Student: The target is a bacterial DUF985 domain-containing protein: MPGTAERLGLEPHPEGGSFRRTWTAPAADDGRPRATAILFLLATGESSAWHTVDADELWLWHGPGRLRLQVGDDVVELGPEHVQALVPAGVRQRAEPVDGEVLVSCVVSPGFEWAGFTLDGPPA

The starting binder is a nanobody: AVQLQASGGGFVQPGGSLRLSCAASGFTFSRYLMGWFRQAPGKEREFVSAISPNSDFSYYADSVKGRFTISRDNSKNTVYLQMNSLRAEDTATYYCAAPRSGPQGDFDFDYWGQGTQVTVSS

This is the structural model for those sequences.
Amino acid sequence: MPGTAERLGLEPHPEGGSFRRTWTAPAADDGRPRATAILFLLATGESSAWHTVDADELWLWHGPGRLRLQVGDDVVELGPEHVQALVPAGVRQRAEPVDGEVLVSCVVSPGFEWAGFTLDGPPA
Amino acid sequence: AVQLQASGGGFVQPGGSLRLSCAASGFTFSRYLMGWFRQAPGKEREFVSAISPNSDFSYYADSVKGRFTISRDNSKNTVYLQMNSLRAEDTATYYCAAPRSGPQGDFDFDYWGQGTQVTVSS
């Protein structure tokens, strides 16, 4: 059987893991899409490196594993009991699987732009 | 209109260096991923390197990693490719490229400009 990334047509992401952009909403008056969405996969041993996005980012859990998400100084675990979490614009975030591969959707509003994405090192 | 103009190519001996420049206009350069591609005669264009809008990350093809360095100067709307330790197999026309999808474009580098020829021979 092909792996999850291959079955879903996912490509490596600069933060780690694999992704595919699945939706770009129509642009607002300023030319920026109102929202964007991706599928995002973290396999065992992968992580989403520390980063910031200049817009709000909603993580929506699909399983099968659970996900540990750091939102600034806070830690949230996504799974069957807690299926989504919001990372506010500019807040540093990082993620890793807890018990096997985990698929999520990430919705960014206003829509994601690479100019608003910053790969950061770990907190000092 | 989108315009991308690569320059800085030339003839160089193996082991030599060249620095390519690509001037961009017709779009908000500082919001876009930028890339370099090359095409040798009789071959398909191949990816060489890419850089994020704020230079936070760069990608390199395995064949050039450690020898080539991509950089950009957003104040000059220019992307660069520093090519060191050049080899005969680096001989190609080099093109800079931008994503068709705009600032949200991932790695769909569909806009190409005029290329610049790099020839590495003893």

Where do they meet?

Tutor: Around target W114, which binder L33, P53 and F57 lean against. Binder R31 forms a salt bridge with target E113, and binder D106 another with target R21. Numbering is sequential along each chain. All structures here, and the binding outcomes drawn from them, are computed rather than measured.

Student: Does S52->G + S101->T improve binding?

Tutor: Yes, predicted binding goes up, making this the incumbent, the best design so far and the base for further mutations. Neither position steadily touches the target, before or after. Elsewhere, binder Y59 gains a hydrogen bond to target H13's backbone and binder F107 meets target W114, so the benefit is probably indirect.

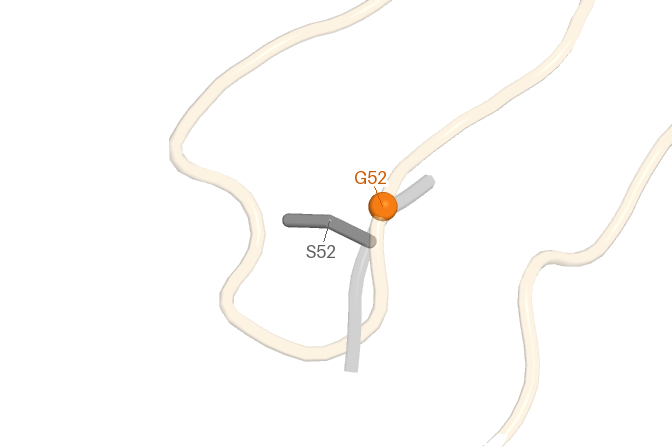
S52->G, with the old side chain gray and the new orange; target residues, otherwise blue, are too distant to appear. Throughout, dashed lines are the polar contacts of just the one model drawn; the text goes by what most predictions agree on, which may be fewer bonds.

Student: Would dropping R31->H + Q104->V + F107->H mean missing a better binder?

Tutor: No, predicted binding declines sharply, with no reliable pose. The mutations remove side chains that gave target E113 a salt bridge and a hydrogen bond, and put a more polar ring where phenylalanine met target F19 and W114. Any of these could matter.

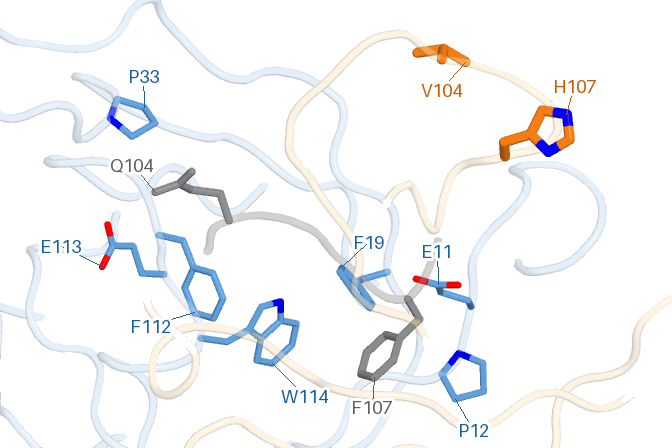
Q104->V + F107->H laid onto the earlier pose, near target F19, E113 and W114.

Student: Is P99->D + D106->L predicted to bind more strongly?

Tutor: Yes, it appears stronger and becomes the incumbent. The pose shifts: in CDR3, D99 now hydrogen-bonds to target W114, as D106 used to. Position 106 gives up its salt bridge with target R21 for packing and a backbone hydrogen bond with target E11. Binder R100 gains a salt bridge to target E113 and a backbone-to-backbone bond with target W114. These gains seem to outweigh the hydrogen bonds lost by binder N54 and D56.

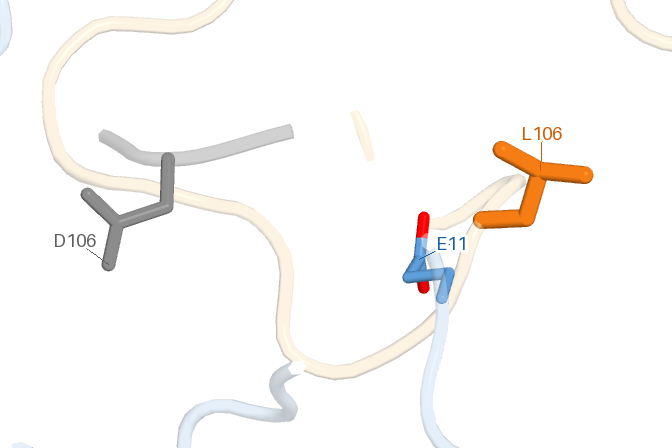
D106->L beside target E11, with the old binder laid onto the new pose.

Student: How does D56->E + D99->Y + G102->A compare with the incumbent?

Tutor: It is predicted to bind far more weakly. Binder Y99 only grazes target W114, and losing aspartate's hydrogen bond there may outweigh binder A102's new packing against target F19 and F112. Position 56 stays marginal.

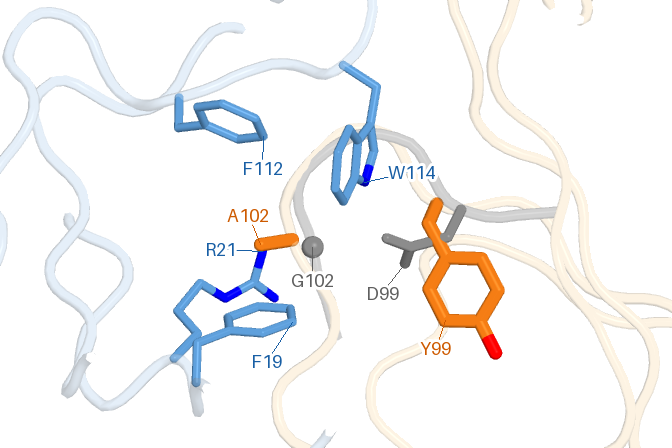
G102->A + D99->Y with target F19, R21, F112 and W114.

Student: Is R31->K + P53->L + L106->N favorable?

Tutor: No, it is modelled as unfavorable. Lysine keeps the charge but loses the salt bridge to target E113, perhaps lacking arginine's reach. Asparagine loses the hold on target E11. Binder L53 adds contact with target A115, apparently too little to compensate.

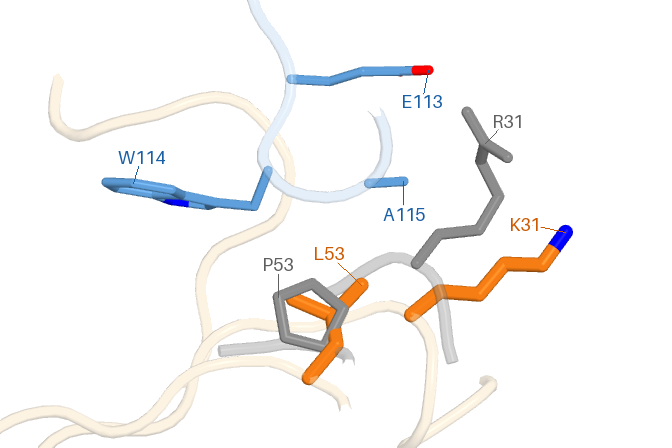
P53->L + R31->K with target E113, W114 and A115.

Student: Does T101->W + G102->E improve binding?

Tutor: No, predicted binding worsens. Tryptophan spreads over target G31, R32 and P33, while glutamate hydrogen-bonds to target H13. But position 101 loses its hydrogen bonds to target R21, and pressing a charge against target F19, F112 and W114 may be costly.

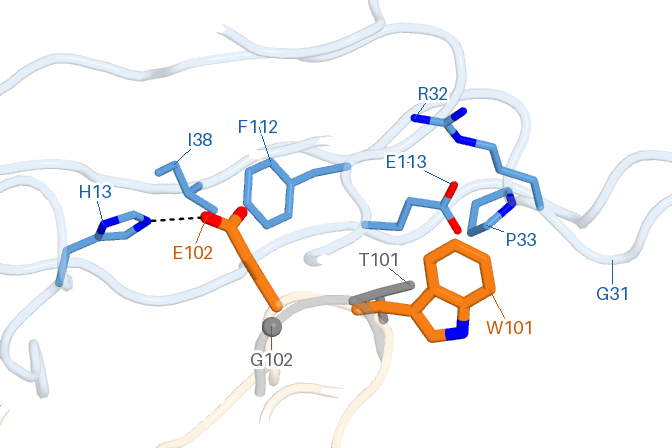
T101->W + G102->E with target H13, G31, R32, P33 and F112.

Student: Would dropping D99->K + G105->N mean missing a better binder?

Tutor: No, computed binding falls steeply, and the binder cannot be placed confidently. Lysine reverses the charge of the residue that bonded to target W114. Binder G105 only brushed target E11, but its flexibility may matter.

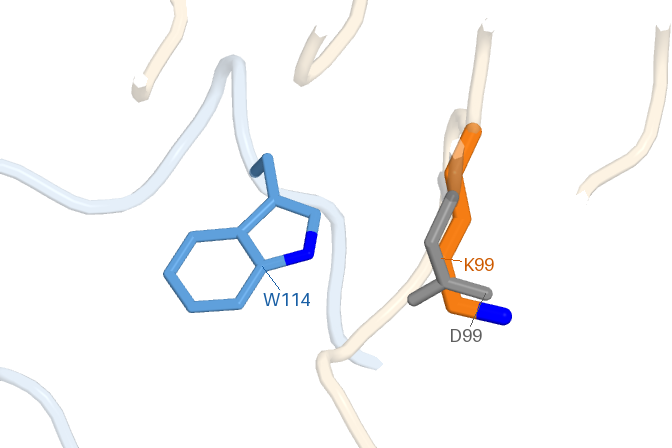
D99->K beside target W114.

Student: Is F57->Y + D99->P predicted to bind more strongly?

Tutor: No, it appears much weaker, without a dependable pose. Restoring proline removes the side chain that hydrogen-bonded to target W114. In CDR2, tyrosine adds a hydroxyl that may suit the greasy patch of target P14, W114, F117 and L119 poorly. This trial cannot separate the two.

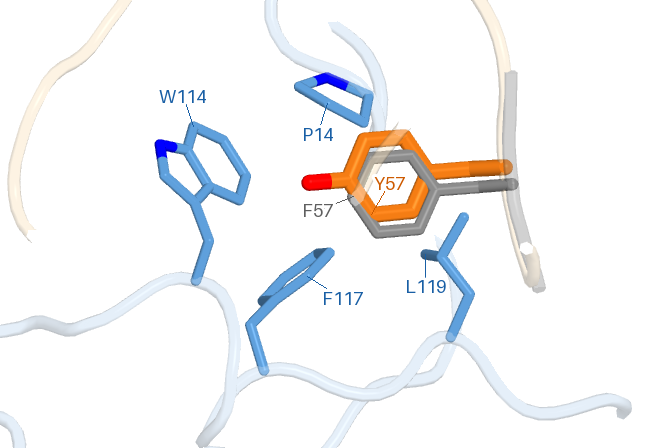
F57->Y with target P14, W114, F117 and L119.

Student: How does R31->N + Q104->L + G105->L compare with the incumbent?

Tutor: It is expected to bind more weakly. Both leucines bond through their backbones to target E11, and together they add packing against target P12 and P14. However, neutral asparagine cannot keep the salt bridge to target E113, and position 104 leaves target R21; either loss could be responsible.

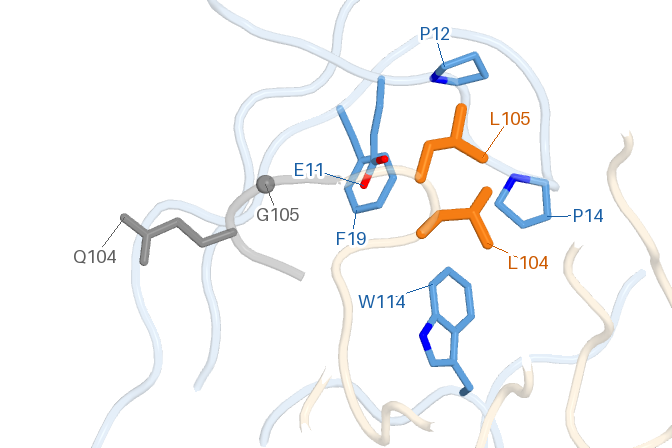
Q104->L + G105->L near target E11, P12 and P14, with the old binder laid onto the new pose.

Student: Is L33->W + R100->W favorable?

Tutor: No, it is predicted to be strongly unfavorable, and no convincing pose emerges. Binder L33 already rests against target W114, so tryptophan may crowd it. Replacing binder R100 also removes a positive partner for target E113.

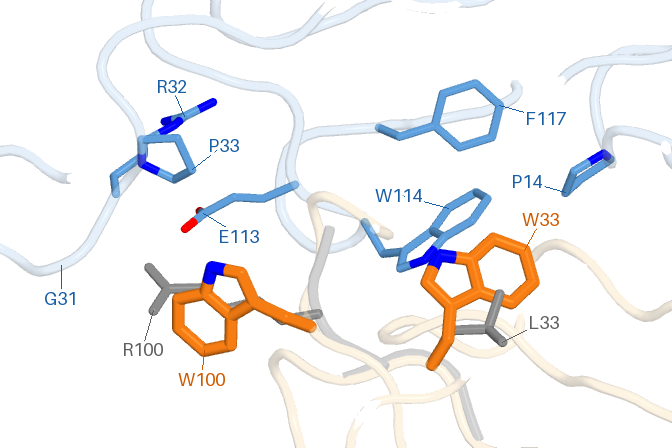
R100->W + L33->W laid onto the earlier pose, near target E113 and W114.

Student: Does P103->A + Q104->R + F107->L improve binding?

Tutor: Yes, predicted binding goes up, and this becomes the incumbent. The new residues only skim the target. However, binder L106 moves its packing from target E11 to P14 and F19, a more natural home for leucine, and binder D56 regains its bond to target L119's backbone. Binder G102 loses its bond to target R21. CDR3 may settle better, though no single mutation can be credited.

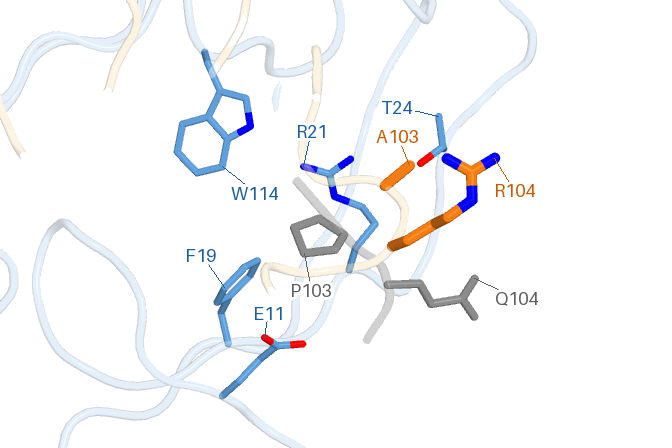
P103->A + Q104->R with target E11, F19, R21 and T24.

Student: Would dropping G102->A + G105->L mean missing a better binder?

Tutor: No, modelled binding declines greatly. Alanine reaches target F19, F112 and W114, and leucine reaches target E11 and R20, yet binder L106 comes off target P14 and F19. The glycines may permit the loop shape that seats it.

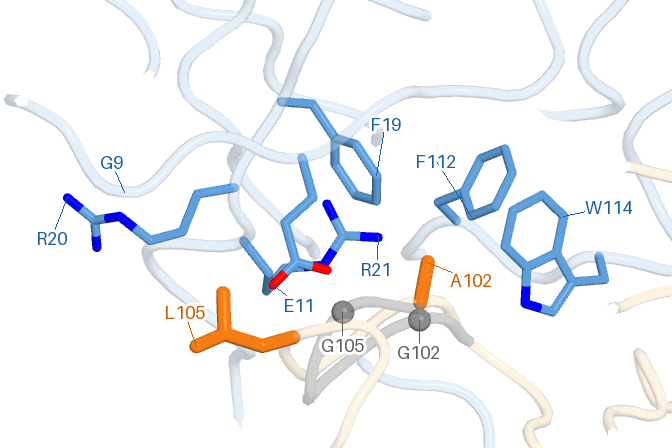
G102->A + G105->L with target E11, F19, R20, F112 and W114.

Student: Is L33->H + F57->I + T101->S predicted to bind more strongly?

Tutor: No, it appears far weaker, and its placement is uncertain. Two hydrophobic partners of target W114 change together, one turning polar and the other losing its ring. Serine also lacks threonine's methyl, which may help packing against target P33 and E113.

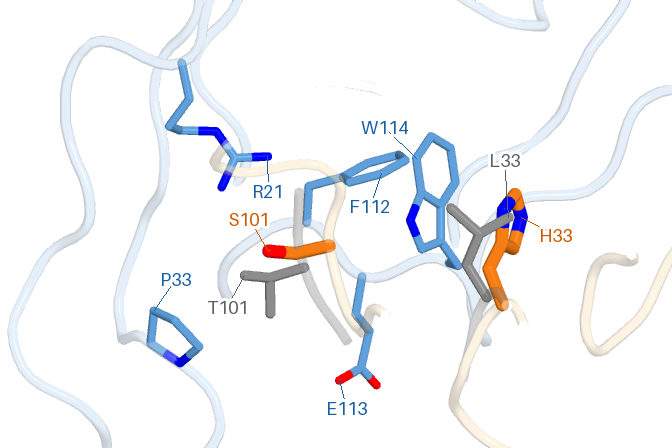
T101->S + L33->H with target R21, P33, E113 and W114.

Student: How does L33->W + T101->H compare with the incumbent?

Tutor: It is predicted to bind far more weakly, with no trustworthy pose. Crowding at target W114 is again plausible, but histidine could also disturb the fit threonine had with target R21, P33 and E113.

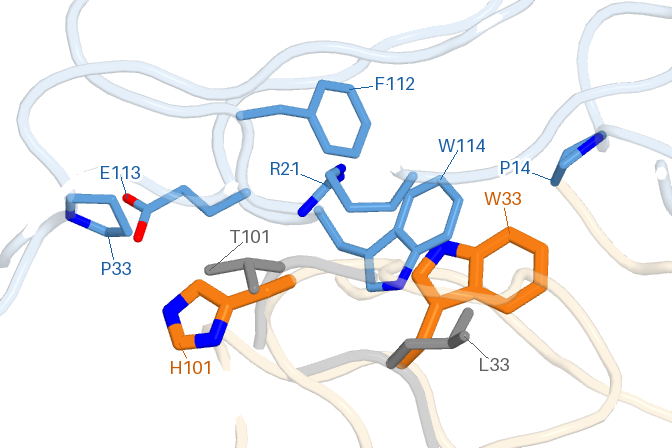
T101->H + L33->W with target R21, P33, E113 and W114.

Student: Is Y59->V + R100->I favorable?

Tutor: It is predicted to be about neutral. Isoleucine swaps the salt bridge with target E113 for packing and keeps the backbone bond to target W114, while valine picks up target P14. Perhaps the backbone matters more than the charge at position 100, or the new packing offsets the loss. The incumbent stays.

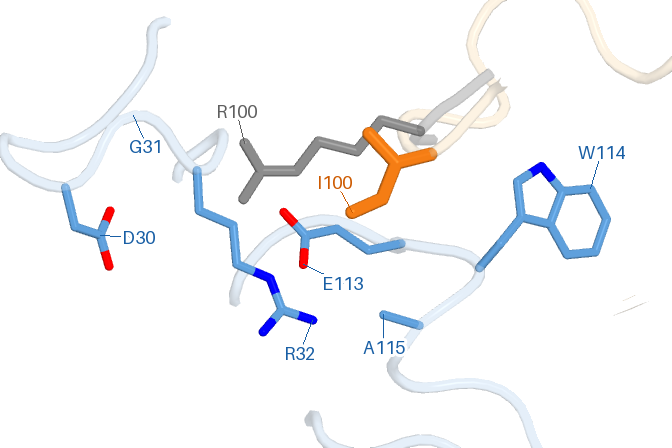
R100->I with target R32, E113 and W114.

Student: Does R31->I + A103->L improve binding?

Tutor: No, predicted binding is much worse. Isoleucine still touches target A115 but cannot form a salt bridge with target E113. Binder L103 meets target T24, while binder T101 and L106 lose target P33 and P14 respectively, so both mutations may contribute.

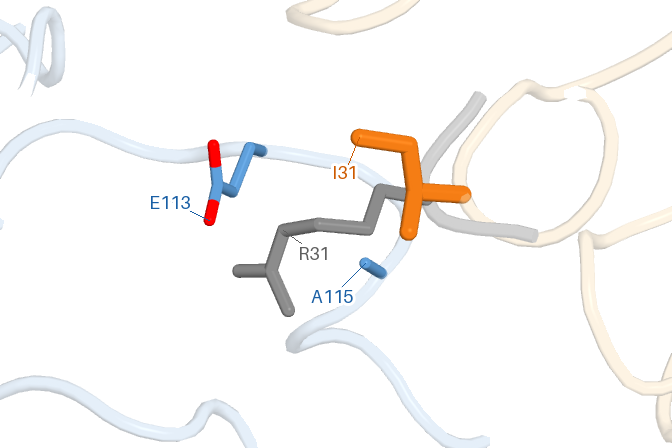
R31->I with target E113 and A115.

Student: Which design is best overall?

Tutor: The one carrying S52->G + P99->D + S101->T + P103->A + Q104->R + D106->L + F107->L. It is predicted to bind far better than the start, with moderate confidence in its interface: AVQLQASGGGFVQPGGSLRLSCAASGFTFSRYLMGWFRQAPGKEREFVSAIGPNSDFSYYADSVKGRFTISRDNSKNTVYLQMNSLRAEDTATYYCAADRTGARGLLDFDYWGQGTQVTVSS

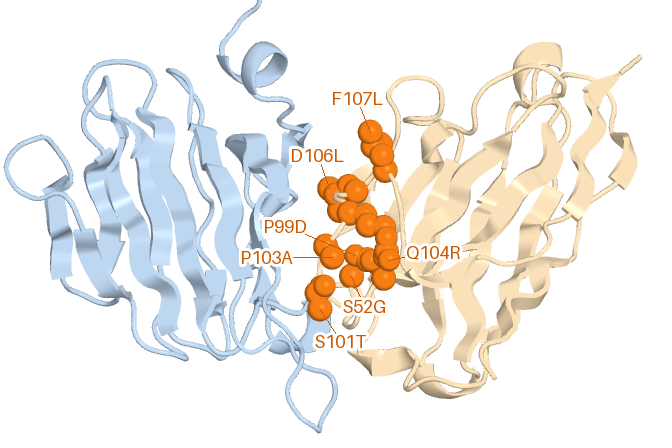
The whole final complex, target pale blue and binder pale orange, with side chains that differ from the start as orange spheres.

Student: What does this target want from a binder?

Tutor: The predictions favor surrounding target W114 with hydrophobic binder residues: L33, P53, aromatic F57, and L106, which also covers target P14 and F19. Around these they favor polar anchors: binder D99 and the backbone of position 100 bonding to target W114, R31 pairing with target E113, T101's backbone holding target R21, and D56 reaching target L119's backbone.

They disfavor variants that replace binder R31, F57 or D99, put rings at 33 or 101, or enlarge G102 or G105, even when new contacts appear. Since mutations always came in groups, each single-position preference remains an inference.